# Mutations in a minibinder against a patatin family protein

The binder covered a partly hydrophobic, largely basic surface of a patatin family protein from Bacillota. One side of this site was a helix bearing nonpolar side chains among lysines and arginines. The remainder comprised an aromatic patch and several loops.

Target sequence: MVNAIIDAGGGLRNIYTAGVFDRCLDDNVYFDLCIGVSAGAANISTFLAGQRDRTYRFFHDYSQRKEYMSFGNFIKKGSYLDLDYIYSTLTNSDGEDPLDYPEIEKYKGQFLIVATEAKTGKAHYFTKEDLSQDNYRVINASCAIPVVCKPVSINGTEYMDGGVAVPVPLEKALEMGADKIVFALSKPKDFRRDNSRNEFLVKLIRRKYPETAKVLLESNAEYDRLLDKAIELEKEGRVLIVSPDDTCGVDTLTKDKEKLHALYEKGYRDAEKIKEFLCR

The starting design was a 91-residue minibinder with three helices: MSEKKKEVKSLKRELKRLIDAIDDLNPVSDPDDKVLDKLISFAAVLILTLFDIDEDDVDEEELKALEEFLKKLVKLYEEEKNAIEERRRRR

A model of the two together, with the target as the first chain:
Amino acid sequence: MVNAIIDAGGGLRNIYTAGVFDRCLDDNVYFDLCIGVSAGAANISTFLAGQRDRTYRFFHDYSQRKEYMSFGNFIKKGSYLDLDYIYSTLTNSDGEDPLDYPEIEKYKGQFLIVATEAKTGKAHYFTKEDLSQDNYRVINASCAIPVVCKPVSINGTEYMDGGVAVPVPLEKALEMGADKIVFALSKPKDFRRDNSRNEFLVKLIRRKYPETAKVLLESNAEYDRLLDKAIELEKEGRVLIVSPDDTCGVDTLTKDKEKLHALYEKGYRDAEKIKEFLCR
Amino acid sequence: MSEKKKEVKSLKRELKRLIDAIDDLNPVSDPDDKVLDKLISFAAVLILTLFDIDEDDVDEEELKALEEFLKKLVKLYEEEKNAIEERRRRR
């Protein structure tokens, strides 16, 4: 029996899945396969490290800091969201809130971190073996939202956010033999994307990354297709979708700590059914 | 339609016009134009923010901040457009 979890990310709304993972820690839930996209990869790494409350502090407290995201960062560093501050300065062993990498090293299952090759638009799946003590750049690569962040170079190849090529890694989980899949979403499961934002983003990236721009045009339709497939698998008992019934007023850039906390608590509560689902 | 909902839609239209204007600069700009790259990134932040807003529950202070940010982007666009045109005349 291969039990999997997918965290598809979602910017600051992904504080919802921080609640999901903290509930999983409290319930001693184990996954044989973890697949993270963008912020979802960061959330999974903290979960595998056993570090309850850590992800909450990043989304609820540290996200308020200018070093984390600001127009000052963009002017000075070329990136609105400073992934090095988040995943090196705060996260390294000499940082304020270090990731307990030795605990991740002990994890015996498979951890996939999804990124998009910037020049080709193709999916790339980094593994746990691509992490090492104080080197978490594959998480940066998975989180490098097109245009908002500079692409991240790993071994001479530039990467962008994994959600461009793989909005939902459901088919990868099935390919790897997952028998039961927990699919954690930061938006309601009846939410469907429209292309208007991507049409604008394509115009902003196609001069440097024309192949990835083509992929970005199709990514929302791919998300909808994969979500529909997940819903069908949920009816069959193979998938459990864990998603909020509303976002508690939290959007991509919300700084309202009470709204953020409310969404976290919703995720914690909604995750209570995961342990039973995995035992069926 | 509420007054706030109309203001969000107006911001989206203005941002669309700005993005189209930026896209028109691409063929005439240098590939390594750092100011244009930053302008593109600022526009992307606005896209993500405006399209994720719940139009029925938007904070008026947040909306005002977004309007001021967009005005700054338009100003930066005009400055870079003029700089590109000046560089082309000297070529």

Its first helix lay along target F200, K203 and L204, and the following loop met target R207. The second helix crossed the site, reaching target F74, V147, R197 and T252, while the third touched target F71.

All structures and effects described here came from computational prediction, and none was measured. Each mutant was built on, and compared with, the best design up to that point, called the reference. Mutations always refer to the binder.

## V45F

V45F, in the second helix, was predicted to strengthen binding. The valine had packed only against target Y80, whereas the phenylalanine also reached target F71 and F74. A larger nonpolar ring probably filled this aromatic patch more completely. The mutant became the reference.

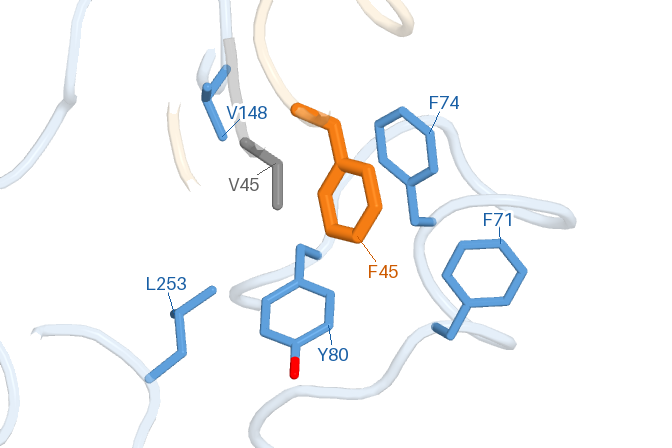
V45F beside target F71, F74 and Y80, with the old side chain in gray, the new one in orange and target residues in blue. Here and below, any dashes link polar atoms that lie close in one sampled model; the text follows the consensus of the predictions, so the two can differ.

## I19T, D30N and F45Y

With I19T, D30N and F45Y, predicted binding was greatly reduced, and the mutant was discarded. In the first helix, I19 had rested on target F200, K203 and L204. Loop residue D30 had made a backbone hydrogen bond with target R207, and F45 had occupied the aromatic patch. The mutant could not be placed reliably on the target, so its contacts were unknown. Introducing hydroxyl groups at two hydrophobic contacts may have been costly, but the mutations could not be assessed separately.

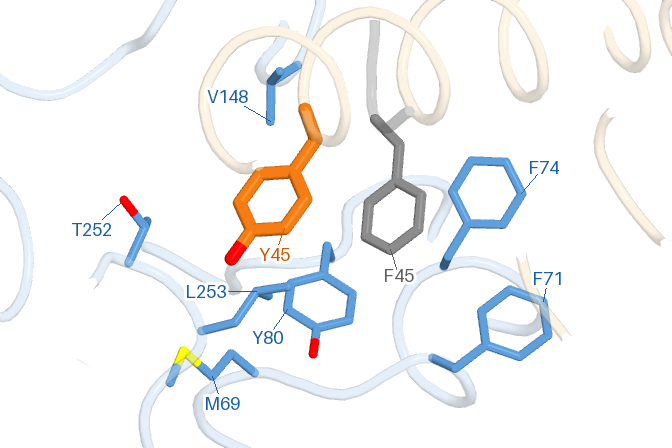
F45Y with target residues including F71, F74 and Y80.

## P27E and K72F

Together, P27E in the first helix and K72F in the third greatly improved the modelled interface. Neither position touched the target consistently, before or after. Nearby, hydrogen bonds to target R207 shifted from binder D30 and P31 to N26 and S29, and binder D37 lost its salt bridge with that arginine. Removing the proline may have let the end of the helix settle differently, although the contacts did not explain the size of the gain. Both mutations were carried forward.

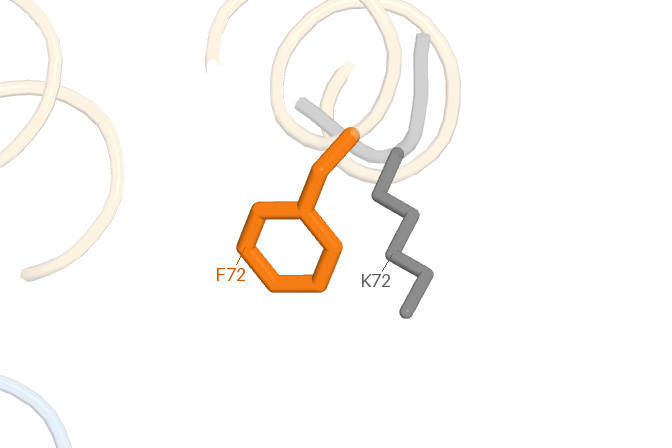
K72F, with no target residue near enough to be drawn.

## D20Y, I47K and F69L

The combination of D20Y, I47K and F69L was predicted to weaken binding severely, and no reliable binding arrangement emerged. D20 had formed a salt bridge with target K203. I47, in the second helix, had packed against target R197, F200 and L201, and F69, in the third, against target F71. Tyrosine removed a complementary charge, while lysine brought a positive one toward a greasy surface beside an arginine. Either could have contributed. The reference was retained.

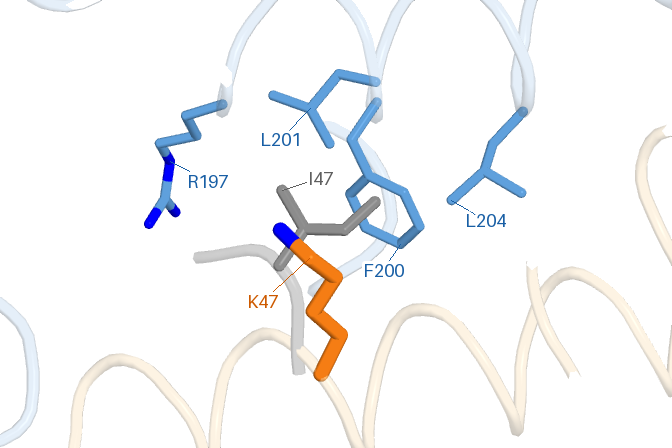
I47K next to target R197, F200, L201 and L204.

## I19A, A44K and F69P

Predicted binding fell sharply with I19A, A44K and F69P, which were not kept. I19 had contacted target F200 and K203, A44 in the second helix had faced target V147, and F69 had touched target F71. The complex was too uncertain to yield new contacts. Plausible causes included lost packing at position 19, a long charged side chain crowded into position 44, and a proline disrupting the third helix.

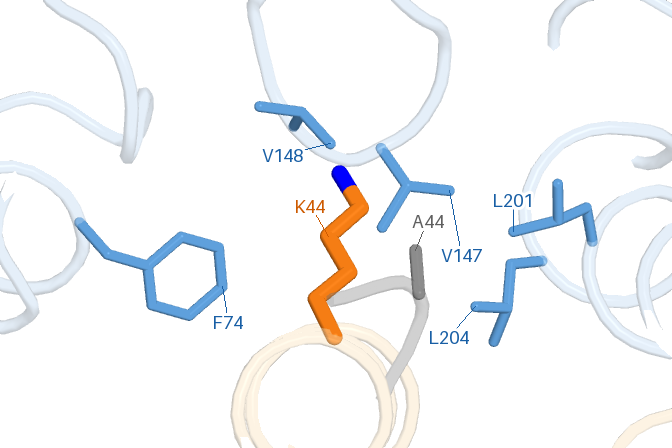
A44K among target F74, V147, V148, L201 and L204.

## P31W, L48I and L66I

The modelled interface deteriorated with P31W, L48I and L66I. In the loop, tryptophan packed against target R207, which proline had only grazed. In the second helix, position 48 exchanged target V148 and R197 for L201, and in the third, position 66 nearly lost target L253. Binder F45 also left target F71 and F74. Isoleucine branches closer to the backbone than leucine, which may have disturbed the fit. The reference stayed unchanged.

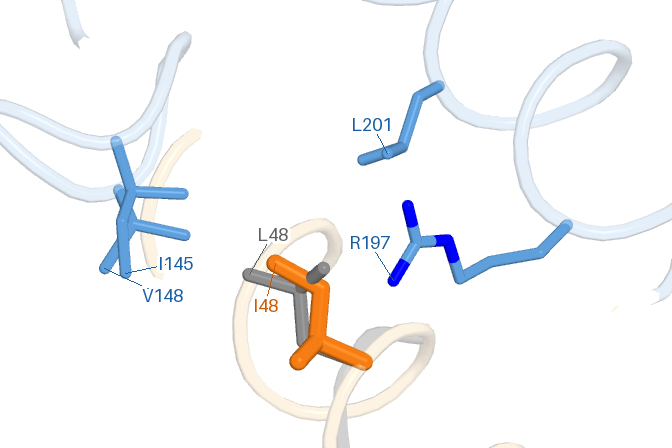
L48I with target I145, V148, R197 and L201.

## K38R, S41R and E62K

K38R, S41R and E62K improved predicted binding and gave a new reference. In the third helix, E62 had placed a negative charge near target D251; lysine formed a salt bridge there and still packed against target L253. In the second helix, S41 had hydrogen-bonded to the backbone of target V147. The longer arginine reached the backbone of target G78 instead and lay against target V148 and K150, despite the latter's positive charge. Position 38 remained peripheral, brushing target I75 before and F74, I75 and G78 afterwards. Relief of repulsion at D251 was an attractive explanation, but was not tested alone.

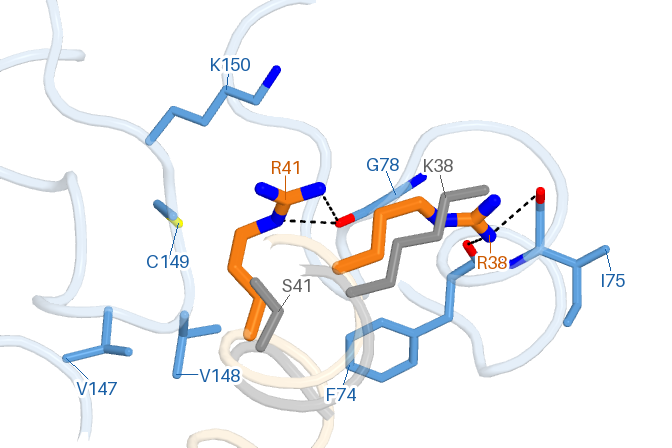
S41R and K38R near target F74, I75, G78, V148 and K150.

## D23W and D30E

D23W with D30E was predicted to weaken binding, and the pair was dropped. In the first helix, tryptophan lay against target K203 and R206 but could not keep the aspartate's salt bridge to R206. E30 lost the faint contact of D30 with target R207. Binder I22 and P31 also lost their packing on target L204 and R207, respectively, suggesting that this edge of the interface had loosened.

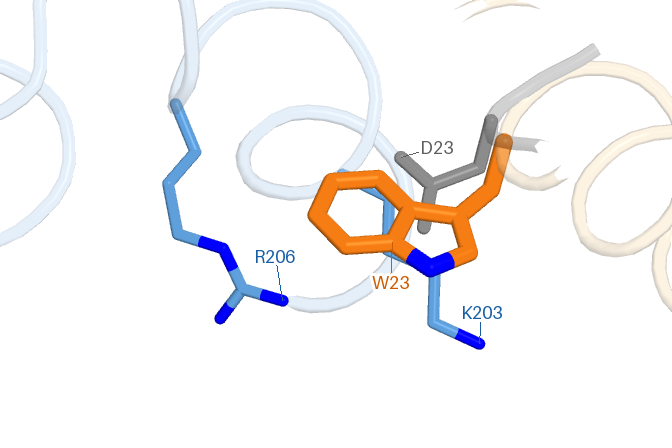
D23W beside target K203 and R206.

## L66W

On its own, L66W reduced predicted binding. Tryptophan packed against target L253, as leucine had, but binder R41 and A44 lost target V148, and F45 lost target T252. The bulky ring probably shifted the neighboring second helix without finding an additional partner. Leucine was retained.

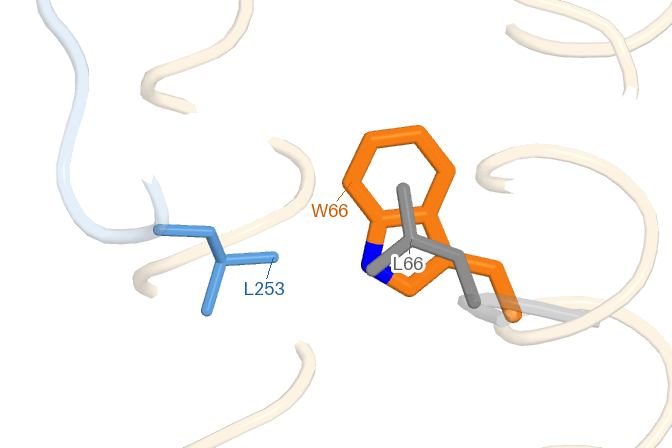
L66W and target L253.

## A44N and F69W

A poorer modelled interface followed A44N and F69W, leaving the reference in place. A44 had packed against target V147 and V148; asparagine kept V147 and met target L201 and L204, putting a polar amide in hydrophobic surroundings. W69 kept target F71 but exchanged F74 for L253. Binder F45 lost target F71 and T252. Both larger side chains may have made their contacts at the expense of their neighbors.

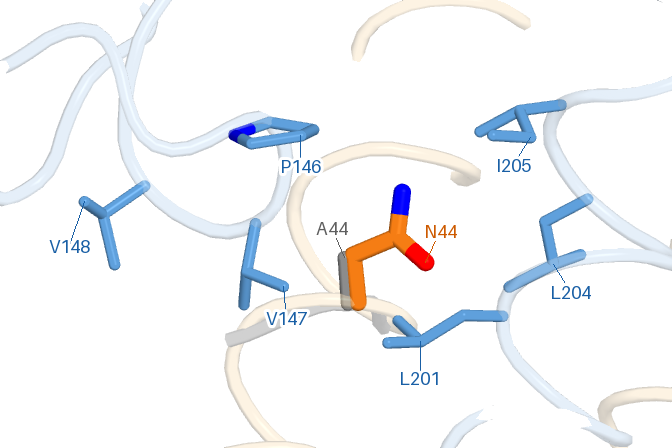
A44N surrounded by target residues including V147, V148, L201 and L204.

## I47L, L48N and F51Y

I47L, L48N and F51Y, all in the second helix, were predicted to strengthen binding and were adopted. L47 preserved the packing on target R197, F200 and L201. L48 had packed against target V148 and R197, whereas N48 only skimmed these and nearby residues. Position 51 kept target S196 and R197 but released F200, which binder I19 regained. Tyrosine may have suited this polar edge, though the contacts offered no clear explanation for the gain.

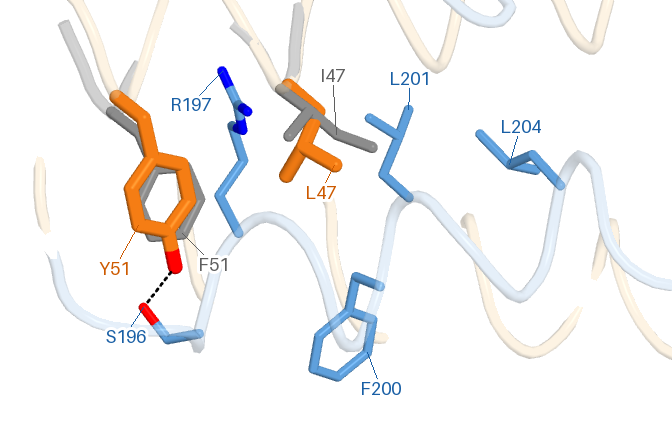
I47L and F51Y along target S196, R197, F200, L201 and L204.

## N26I, T49L and I53M

Predicted binding was essentially unchanged by N26I, T49L and I53M. I26, in the first helix, kept the backbone hydrogen bond to target R207 and added packing there and on L204. L49, in the second, added target T252 to L253, while loop residue 53 largely withdrew from target D251. Binder P31, A44 and L66 lost contacts, perhaps offsetting the additions. The mutations were not carried forward.

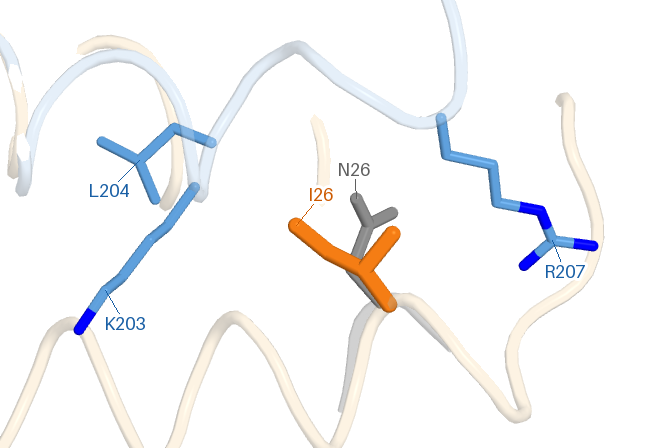
N26I near target K203, L204 and R207.

## S29Q, P31K and D32Q

The loop mutations S29Q, P31K and D32Q lowered predicted binding and were rejected. Position 29 lost its backbone hydrogen bond to target R207, and position 31 its packing on that residue. Position 32 had no consistent contact in either form. Replacing the rigid proline and making the loop more positive may both have disfavored its approach to the arginine.

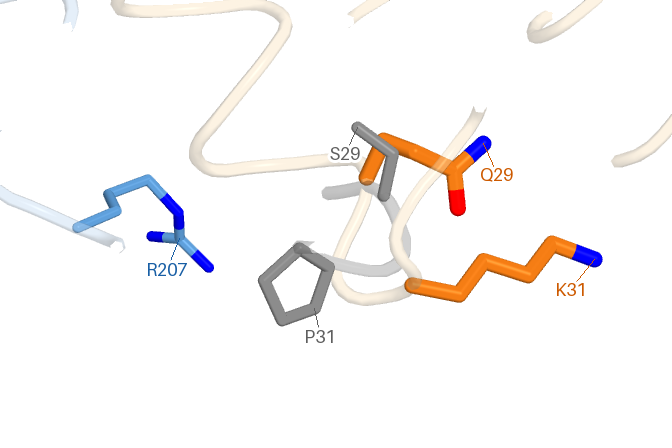
S29Q and P31K with target R207.

## D23S and F69N

D23S and F69N left the modelled interface about as favorable as before, and the reference stood. Serine gave up the salt bridge to target R206 but hydrogen-bonded to the backbone of target K203. N69 made only marginal contact with target F71, against which phenylalanine had packed. Neither the salt bridge nor the ring therefore appeared essential.

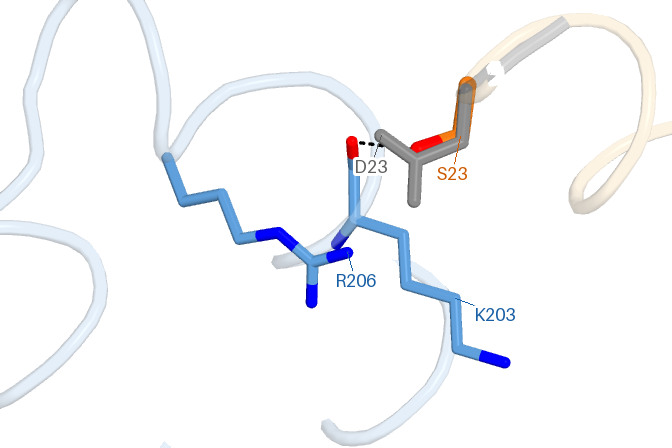
D23S beside target K203 and R206.

## The final design

The best design carried P27E, K38R, S41R, V45F, I47L, L48N, F51Y, E62K and K72F. Its interface was modelled with confidence, and its predicted binding was much stronger than that of the starting design.

Final sequence: MSEKKKEVKSLKRELKRLIDAIDDLNEVSDPDDKVLDRLIRFAAFLLNTLYDIDEDDVDEEKLKALEEFLKFLVKLYEEEKNAIEERRRRR

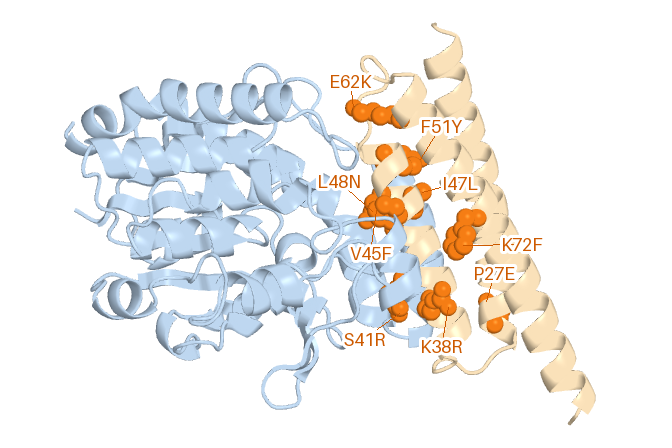
The final complex, with the target in pale blue, the binder in pale orange and side chains differing from the start as orange spheres.

## What the predictions favor

The predictions favored a hydrophobic center. The clearest evidence supported phenylalanine at binder position 45, which finally packed against target Y80, V148 and T252, and leucine over tryptophan at 66, against target L253. Combined mutations suggested a small alanine at 44, facing target V147 and V148, and aliphatic side chains at 19 and 47, along target F200.

Around this center, the best design paired binder K62 with target D251, D20 with target K203, and D52 with target R13. Binder R41 reached the backbone of target G78, and N26, S29 and P31 held target R207. Small polar residues were tolerated at 23, 48 and 69, while the gain from P27E and K72F showed that positions without direct contacts could also matter.

The changes to avoid were extra bulk at 66 and, on the weaker evidence of combined mutations, lysine at 44 or 47, asparagine at 44, tyrosine at 45, smaller residues at 19, tryptophan at 23, and replacement of P31.